# Nanobody designs against an RloB domain-containing protein from Brevundimonas

Target sequence: MSRRPAHIPQRVPIFVACEGDSEAAYVSFLRALADDANLPVHIHIEPFPAGVGDPLARVERAKLRLRQLRLQRGVFGRRFILLDSDQLELARDRGERAVRLAHQEGIELIWQRPCHEAFLLRHLPHRADRHPASARDALRVLQRDWETYAKPMTRLQLAARLDLESVYRAARVEPDLATLLRVIGLTGFE

Starting nanobody (VHH), numbered sequentially along the chain: QVQLQESGGGLVQAGGSLRLSCAVSGSSISFHLLDWYRQAPGKQRELVASLGIYGSTKYADSVKGRFTITRDNAKNTVYLQMNSLKPEDTAVYYCHAFLVYRSPGYDSLSYWGQGTQVTVSS

The two are predicted to dock like this:
Amino acid sequence: MSRRPAHIPQRVPIFVACEGDSEAAYVSFLRALADDANLPVHIHIEPFPAGVGDPLARVERAKLRLRQLRLQRGVFGRRFILLDSDQLELARDRGERAVRLAHQEGIELIWQRPCHEAFLLRHLPHRADRHPASARDALRVLQRDWETYAKPMTRLQLAARLDLESVYRAARVEPDLATLLRVIGLTGFE
Amino acid sequence: QVQLQESGGGLVQAGGSLRLSCAVSGSSISFHLLDWYRQAPGKQRELVASLGIYGSTKYADSVKGRFTITRDNAKNTVYLQMNSLKPEDTAVYYCHAFLVYRSPGYDSLSYWGQGTQVTVSS
Repeated sequence: MSRRPAHIPQRVPIFVACEGDSEAAYVSFLRALADDANLPVHIHIEPFPAGVGDPLARVERAKLRLRQLRLQRGVFGRRFILLDSDQLELARDRGERAVRLAHQEGIELIWQRPCHEAFLLRHLPHRADRHPASARDALRVLQRDWETYAKPMTRLQLAARLDLESVYRAARVEPDLATLLRVIGLTGFE
Repeated sequence: QVQLQESGGGLVQAGGSLRLSCAVSGSSISFHLLDWYRQAPGKQRELVASLGIYGSTKYADSVKGRFTITRDNAKNTVYLQMNSLKPEDTAVYYCHAFLVYRSPGYDSLSYWGQGTQVTVSS
């Protein structure tokens, strides 16, 4: 048991925007892991409506929400958005504008390559090296290895299959996830 | 810091072939949007070929069927194979990278090489 210094550190406020209910459940699962580890973070989960918008629209919406939340509660220390990378090339000009806007606003992008299901697949034992070529292939392969997987998953359904070791396994091959985990303080993958 | 260095230019007869290389340092190309541009004397710089993260390609109409953009992630290098070259292809060729993944604090997302001269004689 490590003893903290006399100074009690502030909770680190972290903003994480999520495209849909499944991603929000995943970040809620990470928040539960951080709470179980008694880490000094506050994770604000900002879910967007599913099935609407592209990466640029999502970054623009996050910018607006961060402005609104600043008025109510102050500035977040770090700001993240989970995005599917297969959407980047659907409208390349808008994808580049999304990346430029995120950079300008100090918003860090967490790319799920090509999509959320492939990201989750790499959490499973012996699957960290899997790179399905499409969202359709990713879902098919994920459901083969995770037979109860159904969109959307709840935090509890994720916790029934995934644990801290699963998250650390994924972080070793997902640089953007690794960045988020370091900010949270979940660093056992290193 | 991302740096791009082109090579493989030179003088070639019409109908010939060249392969341009663009070596990238300071970042992995696996997360870049990669392009080749060219600029002929007295003309504006024009897009020649684009390569997306998942391998999609786009070409200027003037080079379709003759030019091919590829990458080698292990060598961190992008290539432009130019076949059936014409005098109209004479230009300085530039490699361009747009950084999709980046850490906070970088000021630029767009990086250019210095260019390599291609001259096609009749």

Every structure and outcome here reflects how a predictive model saw the interface, and none was measured in a laboratory.

## Y101→F

The CDR3 replacement Y101→F was favored by the calculation and became the incumbent. The tyrosine had rested against target D176, whereas the phenylalanine lay against target S85, W111 and R113, while binder F31 lost its packing with R113. Removing the hydroxyl probably let the ring settle into the less polar surroundings of the tryptophan.

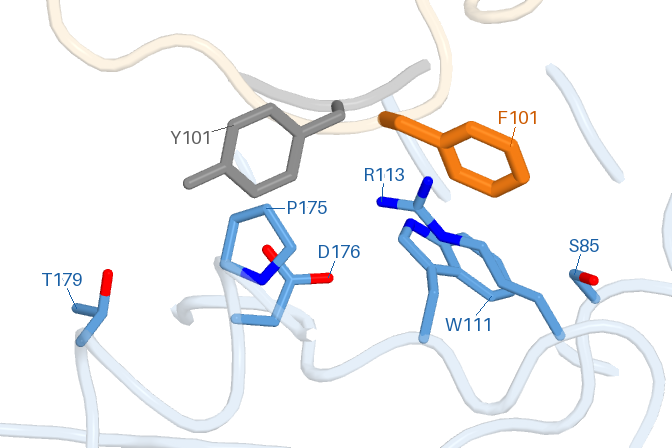
Y101→F with target S85, W111, R113 and D176, showing the old side chain in gray, the new one in orange and target residues in blue. Here and below, any dashes link polar atoms that lie close in one sampled model; the text goes by what most predictions agree on, which may be fewer bonds.

## L33→F, S103→R and L109→F

Predicted affinity was higher with L33→F, S103→R and L109→F, and all three were carried forward. In CDR1, F33 kept the leucine's contacts with target R92 and E96 and also reached L88, which binder V100 stopped packing against. In CDR3, F109 covered target V99, R100 and H103 as before, and position 103 made no persistent contact with either side chain. Larger rings may have covered this helical surface better, but no replacement was tested alone.

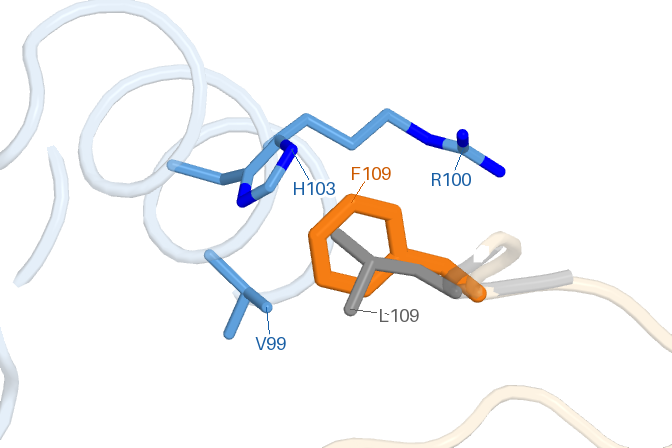
L109→F with target V99, R100 and H103.

## D35→P, Y54→G and F109→Y

The design combining D35→P, Y54→G and F109→Y was strongly disfavored. The model could not place it reliably, so its contacts were unknown. In the incumbent, D35 formed a salt bridge with target R92, and Y54 in CDR2 hydrogen-bonded to target S85 and lay across D86, E89 and P114. Proline and glycine could supply neither the charge nor the ring, though their effects were not separated from that of Y109.

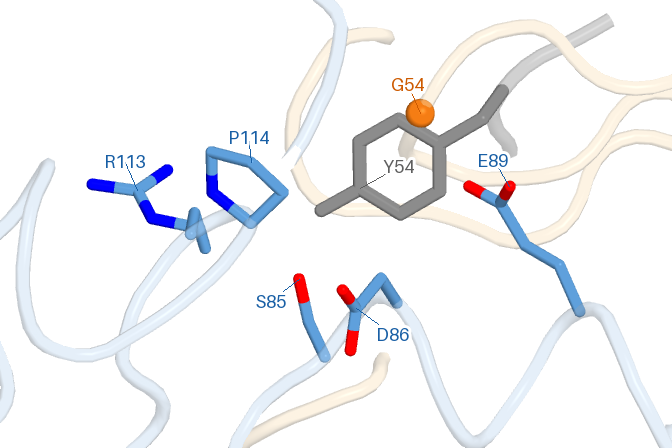
Y54→G with target S85, D86, E89 and P114.

## D35→E, Y54→W and F98→N

With D35→E, Y54→W and F98→N, predicted affinity was much lower, and no dependable binding geometry emerged. The replacements lengthened the acid that had paired with target R92, enlarged the ring beside target S85, and put a small amide where CDR3 residue F98 had covered target E96, V99 and R100. Any of these could have disturbed the fit.

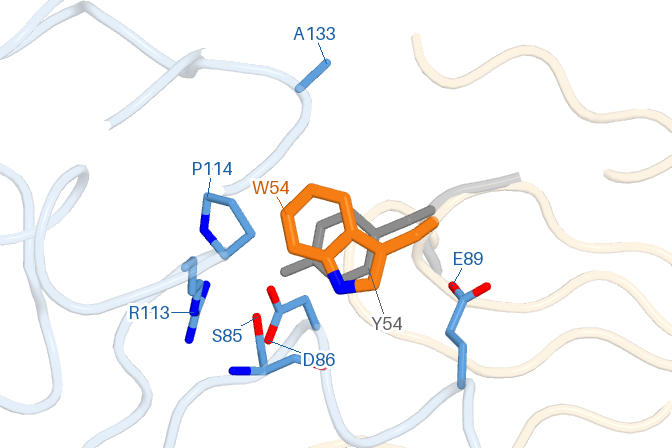
Y54→W, laid onto the earlier design's pose, with target S85, D86, E89 and P114.

## S110→D

The calculation favored S110→D, which joined the incumbent. This CDR3 serine had only grazed target R100, but the aspartate formed a salt bridge with it. Pairing the arginine's positive charge was the likely source of the gain, which came despite binder V100 losing its packing against target W111.

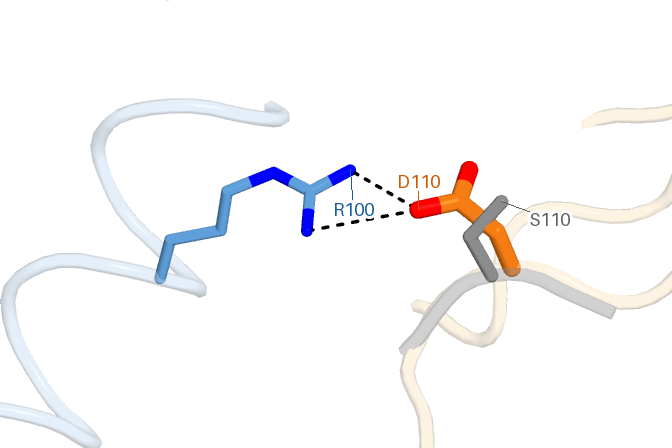
S110→D with target R100.

## F101→L

F101→L left predicted affinity essentially unchanged and was not retained. The leucine gave up the ring's packing against target S85, W111 and R113 and only brushed R113 and D176. Binder F31 took up contact with the vacated residues, which may have compensated.

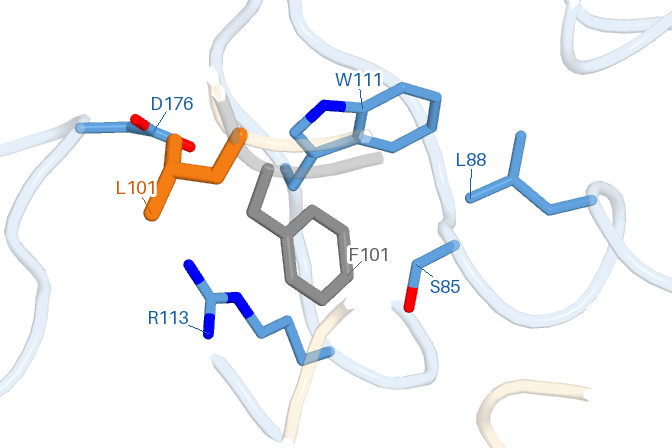
F101→L with target S85, W111, R113 and D176.

## S56→N

The calculation was indifferent to S56→N in CDR2, so serine stayed. It had hydrogen-bonded to target E89 through both backbone and side chain. Asparagine lost the backbone bond but kept a side-chain bond and leaned on the glutamate, as did binder F33. Either small polar residue appeared to suit this carboxylate.

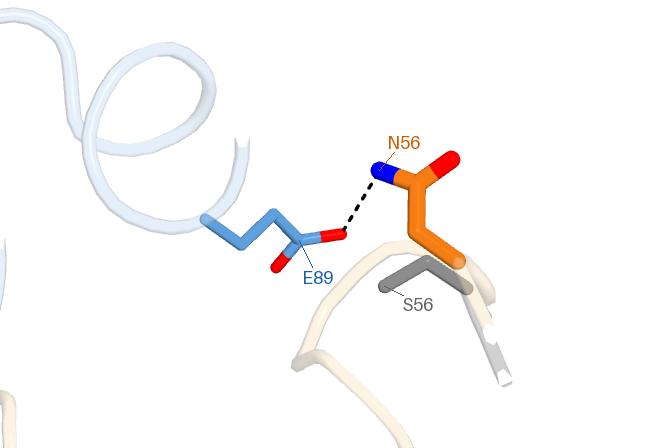
S56→N with target E89.

## Y54→V, F109→W and D110→E

Together, Y54→V, F109→W and D110→E were heavily disfavored. W109 still covered target V99, R100 and H103, and E110 still paired with R100. V54 held on to target E89 but lost the hydrogen bond to S85 and the packing against S85, D86 and P114. The missing tyrosine was the most visible explanation, although the larger CDR3 side chains may also have contributed.

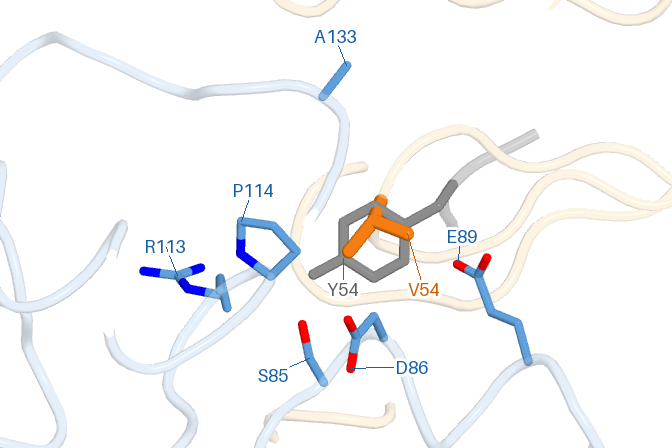
Y54→V with target S85, D86, E89 and P114.

## G52→N, F98→Y and F101→G

Predicted affinity fell steeply for G52→N, F98→Y and F101→G, and the position of the nanobody became uncertain. G52 in CDR2 had lightly touched target E89, perhaps with little room for a side chain. The other replacements added a hydroxyl to the ring facing target E96, V99 and R100 and removed the ring beside target W111. The cause could not be narrowed further.

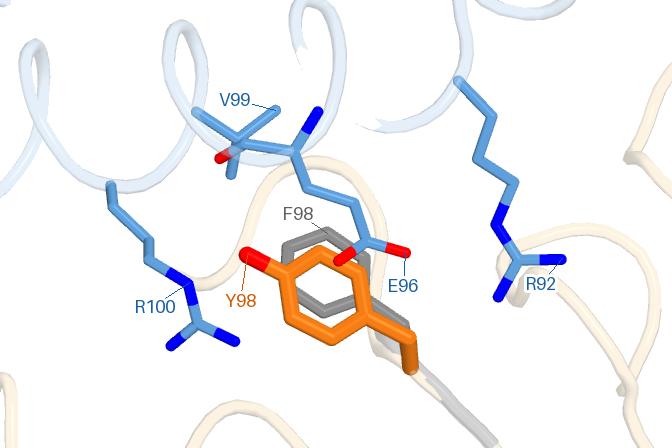
F98→Y, laid onto the earlier design's pose, with target E96, V99 and R100.

## D35→E, F101→S and R102→F

The set D35→E, F101→S and R102→F was strongly disfavored as well. E35 preserved the salt bridge to target R92. S101 made only glancing contact with target W111 and D176, and F102 lay against target H103 without the arginine's hydrogen bond. Binder F31 and V100 gained contacts with target R113 and W111, respectively, but these apparently did not offset the losses.

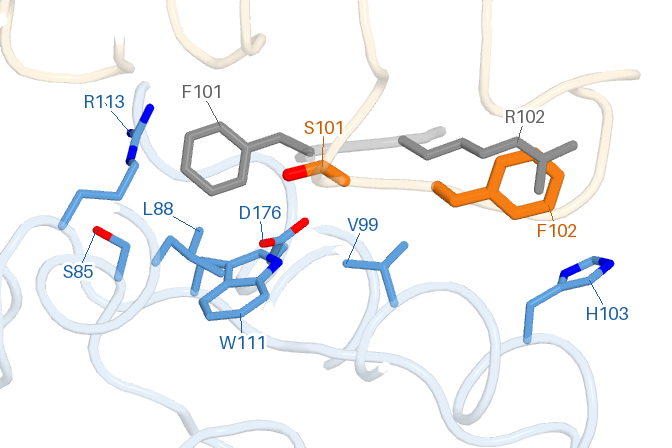
F101→S and R102→F with target S85, H103, W111 and R113.

## I53→K, R103→S and F109→L

A design carrying I53→K, R103→S and F109→L had about the same predicted affinity as the incumbent and was set aside. K53 in CDR2 kept the backbone hydrogen bond to target E89. Binder R103 had by then come to touch target P175 and pair with D176, while sitting near the like charge of R113; serine removed both the attraction and the repulsion. L109 no longer packed against target V99, but binder H32 gained contacts with target L88 and E89. These changes may have balanced out.

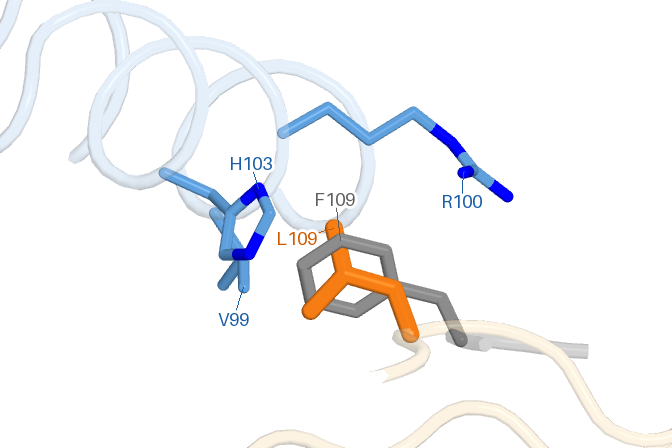
F109→L with target V99, R100 and H103.

## Y54→A

Y54→A alone gave lower predicted affinity. Alanine retained its backbone bond and packing with target E89 but lost S85, D86 and P114, and binder S56 lost its backbone bond to E89. This isolated replacement suggested that the tyrosine side chain mattered, probably by combining a broad ring with a hydrogen bond to S85.

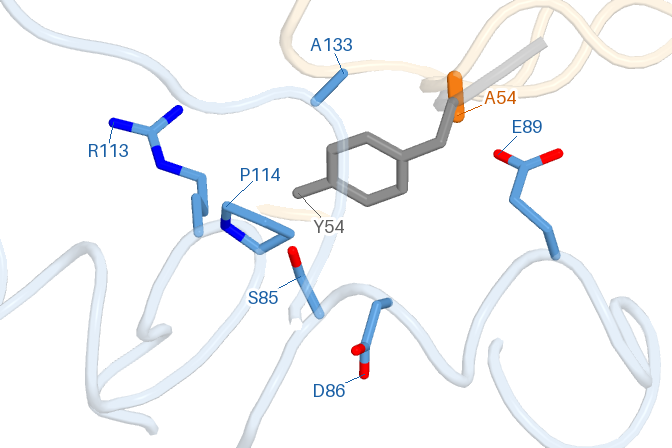
Y54→A with target S85, D86, E89 and P114.

## I29→V, F31→N and S108→D

The combination of I29→V, F31→N and S108→D was favored by the calculation and became the incumbent. In CDR1, F31 had made only marginal contact with target R113, whereas N31 hydrogen-bonded to it, as did the backbone of binder S30. Binder F101 also reached target L88. Positions 29 in CDR1 and 108 in CDR3 had no lasting target contact before or after. An amide accepting a bond from the arginine was a plausible explanation, but it was not tested separately.

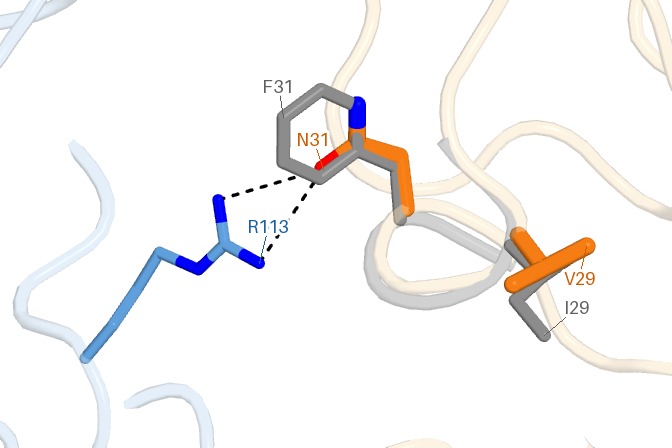
F31→N and I29→V with target R113.

## F33→L, L34→I and F109→T

Predicted affinity was far lower after F33→L, L34→I and F109→T. L33 no longer reached target L88, while position 34 in CDR1 stayed at the fringe of target R92. The small, polar T109 only skimmed target V99 and R100 and lost H103. The hydrogen bonds from binder S30 and N31 to target R113 also disappeared. Shrinking both aromatic side chains may have loosened the wider interface.

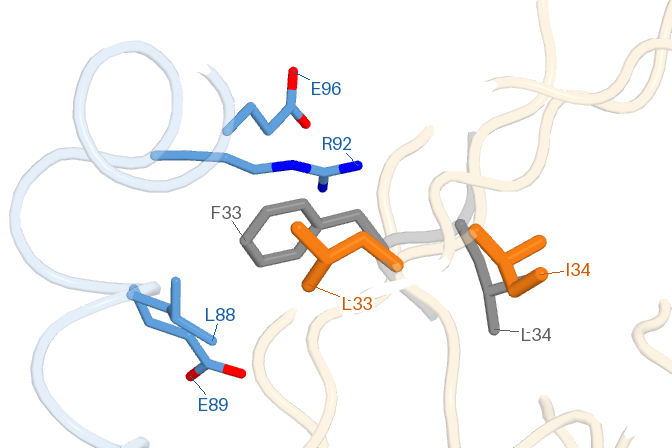
F33→L and L34→I with target L88, R92 and E96.

## I53→V

I53→V made no appreciable difference to predicted affinity, and isoleucine was kept. Both residues bonded to target E89 through the backbone, which probably explained why a slightly shorter side chain was tolerated.

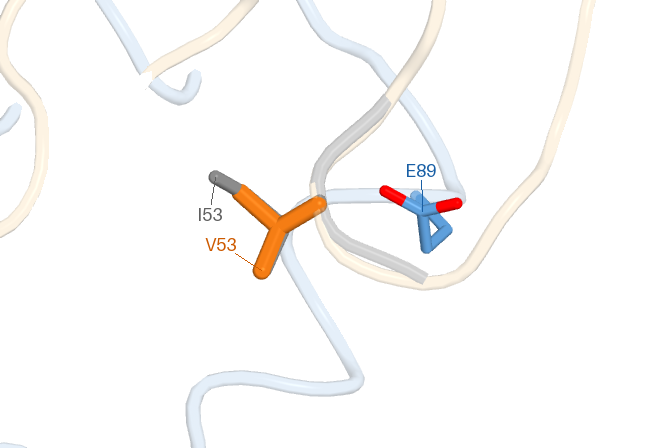
I53→V with target E89.

## Y54→P, V100→L and F101→L

The calculation strongly disfavored Y54→P, V100→L and F101→L. P54 touched target D86, E89 and P114 but, lacking both a hydroxyl and a backbone NH, made no hydrogen bond to S85 or E89. In CDR3, L100 engaged target L88 and W111 more closely than valine had, while L101 shifted to target P175 and D176. Proline was a likely contributor. F101→L had been neutral earlier, but binder F31 was no longer present to fill in for it.

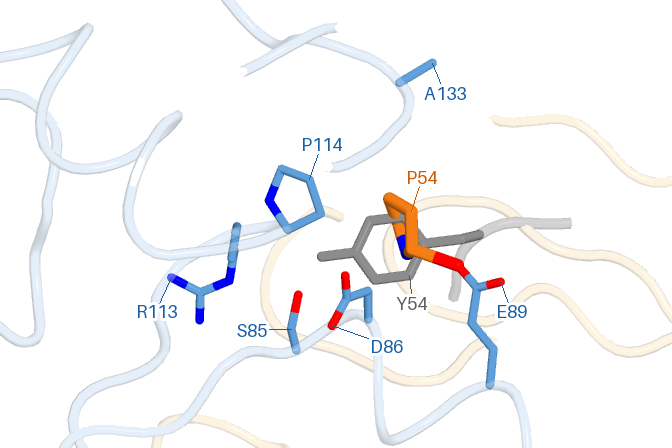
Y54→P with target S85, D86, E89 and P114.

## I53→Y

For I53→Y, predicted affinity was much lower. The backbone bond to target E89 survived, and binder Y54 and G55 even gained hydrogen bonds to target D86 and E89, respectively. The contacts therefore did not explain the result. Since valine had been tolerated here, as had lysine in a combination, the rigid bulk of the ring may have been at fault.

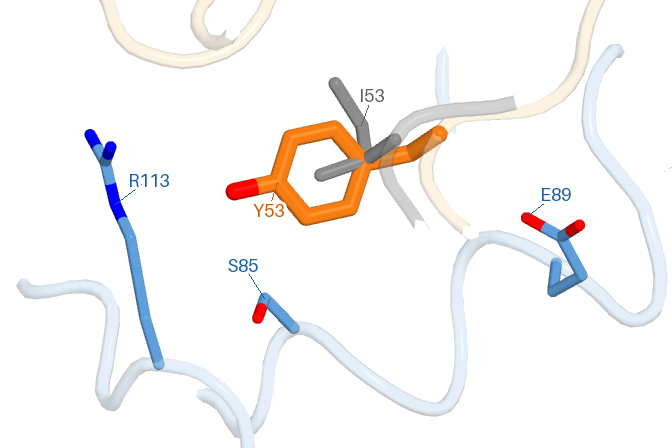
I53→Y with target S85, E89 and R113.

## G52→R, Y54→V and F98→R

G52→R, Y54→V and F98→R were disfavored by a wide margin, and the model found no convincing arrangement of the complex. The design put a long side chain at the glycine beside target E89, removed the tyrosine that bonded to target S85, and placed a positive charge where F98 had met target V99 and R100. Crowding, lost packing and charge repulsion were all possible causes.

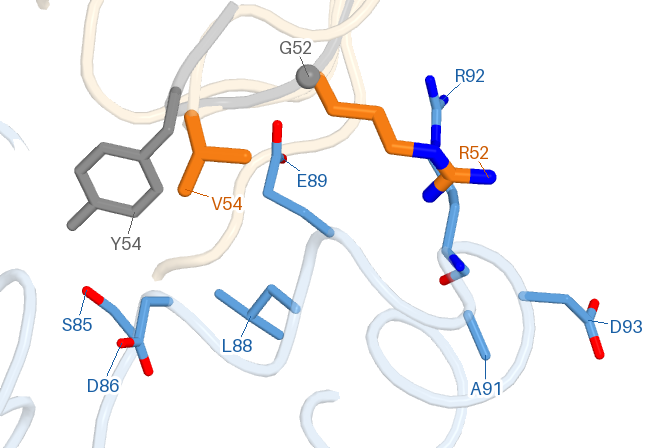
Y54→V and G52→R, laid onto the earlier design's pose, with target S85, D86, E89 and R92.

## Final design

The best design carried I29→V, F31→N, L33→F, Y101→F, S103→R, S108→D, L109→F and S110→D. Its predicted affinity was much higher than that of the starting nanobody, and its interface was modelled with confidence.

Final sequence: QVQLQESGGGLVQAGGSLRLSCAVSGSSVSNHFLDWYRQAPGKQRELVASLGIYGSTKYADSVKGRFTITRDNAKNTVYLQMNSLKPEDTAVYYCHAFLVFRRPGYDDFDYWGQGTQVTVSS

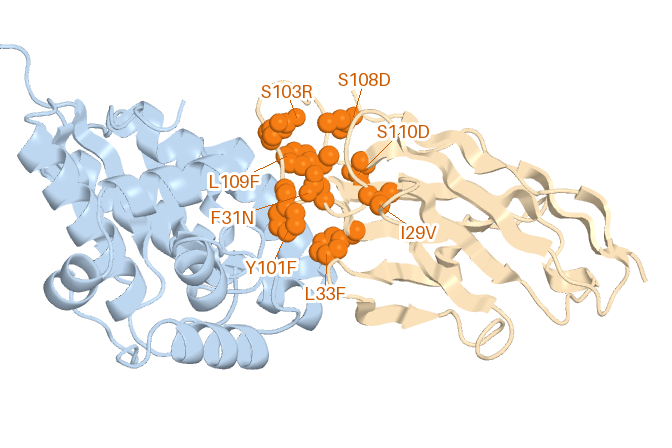
The final complex, with the target in pale blue, the binder in pale orange and side chains that differ from the start as orange spheres.

## What the predictions favored against this target

The predictions favored aromatic cover over the largely helical site. Binder F33 lay against target L88, R92 and E96, F98 against E96, V99 and R100, and F109 against V99, R100 and H103. F101 met target S85, L88, W111 and R113 and was preferred to tyrosine, although leucine matched it while F31 was present. Binder Y54 spanned target S85, D86, E89 and P114, and every design that replaced it was disfavored.

Around these rings, the calculation favored matching polar partners. Aspartates at binder positions 35 and 110 paired with target R92 and R100, with the latter supported by an isolated replacement. Binder N31 and the S30 backbone bonded to target R113, and binder R102 to target H103. Target E89 was held by the CDR2 backbone at positions 53, 54 and 56 and by a small polar side chain at 56.

The clearest changes to avoid, by these predictions, were removing the ring at binder position 54 and introducing tyrosine at 53. Replacing G52 or F98, or putting very small residues at 101 or 109, occurred only in strongly disfavored combinations, so the individual costs remained uncertain.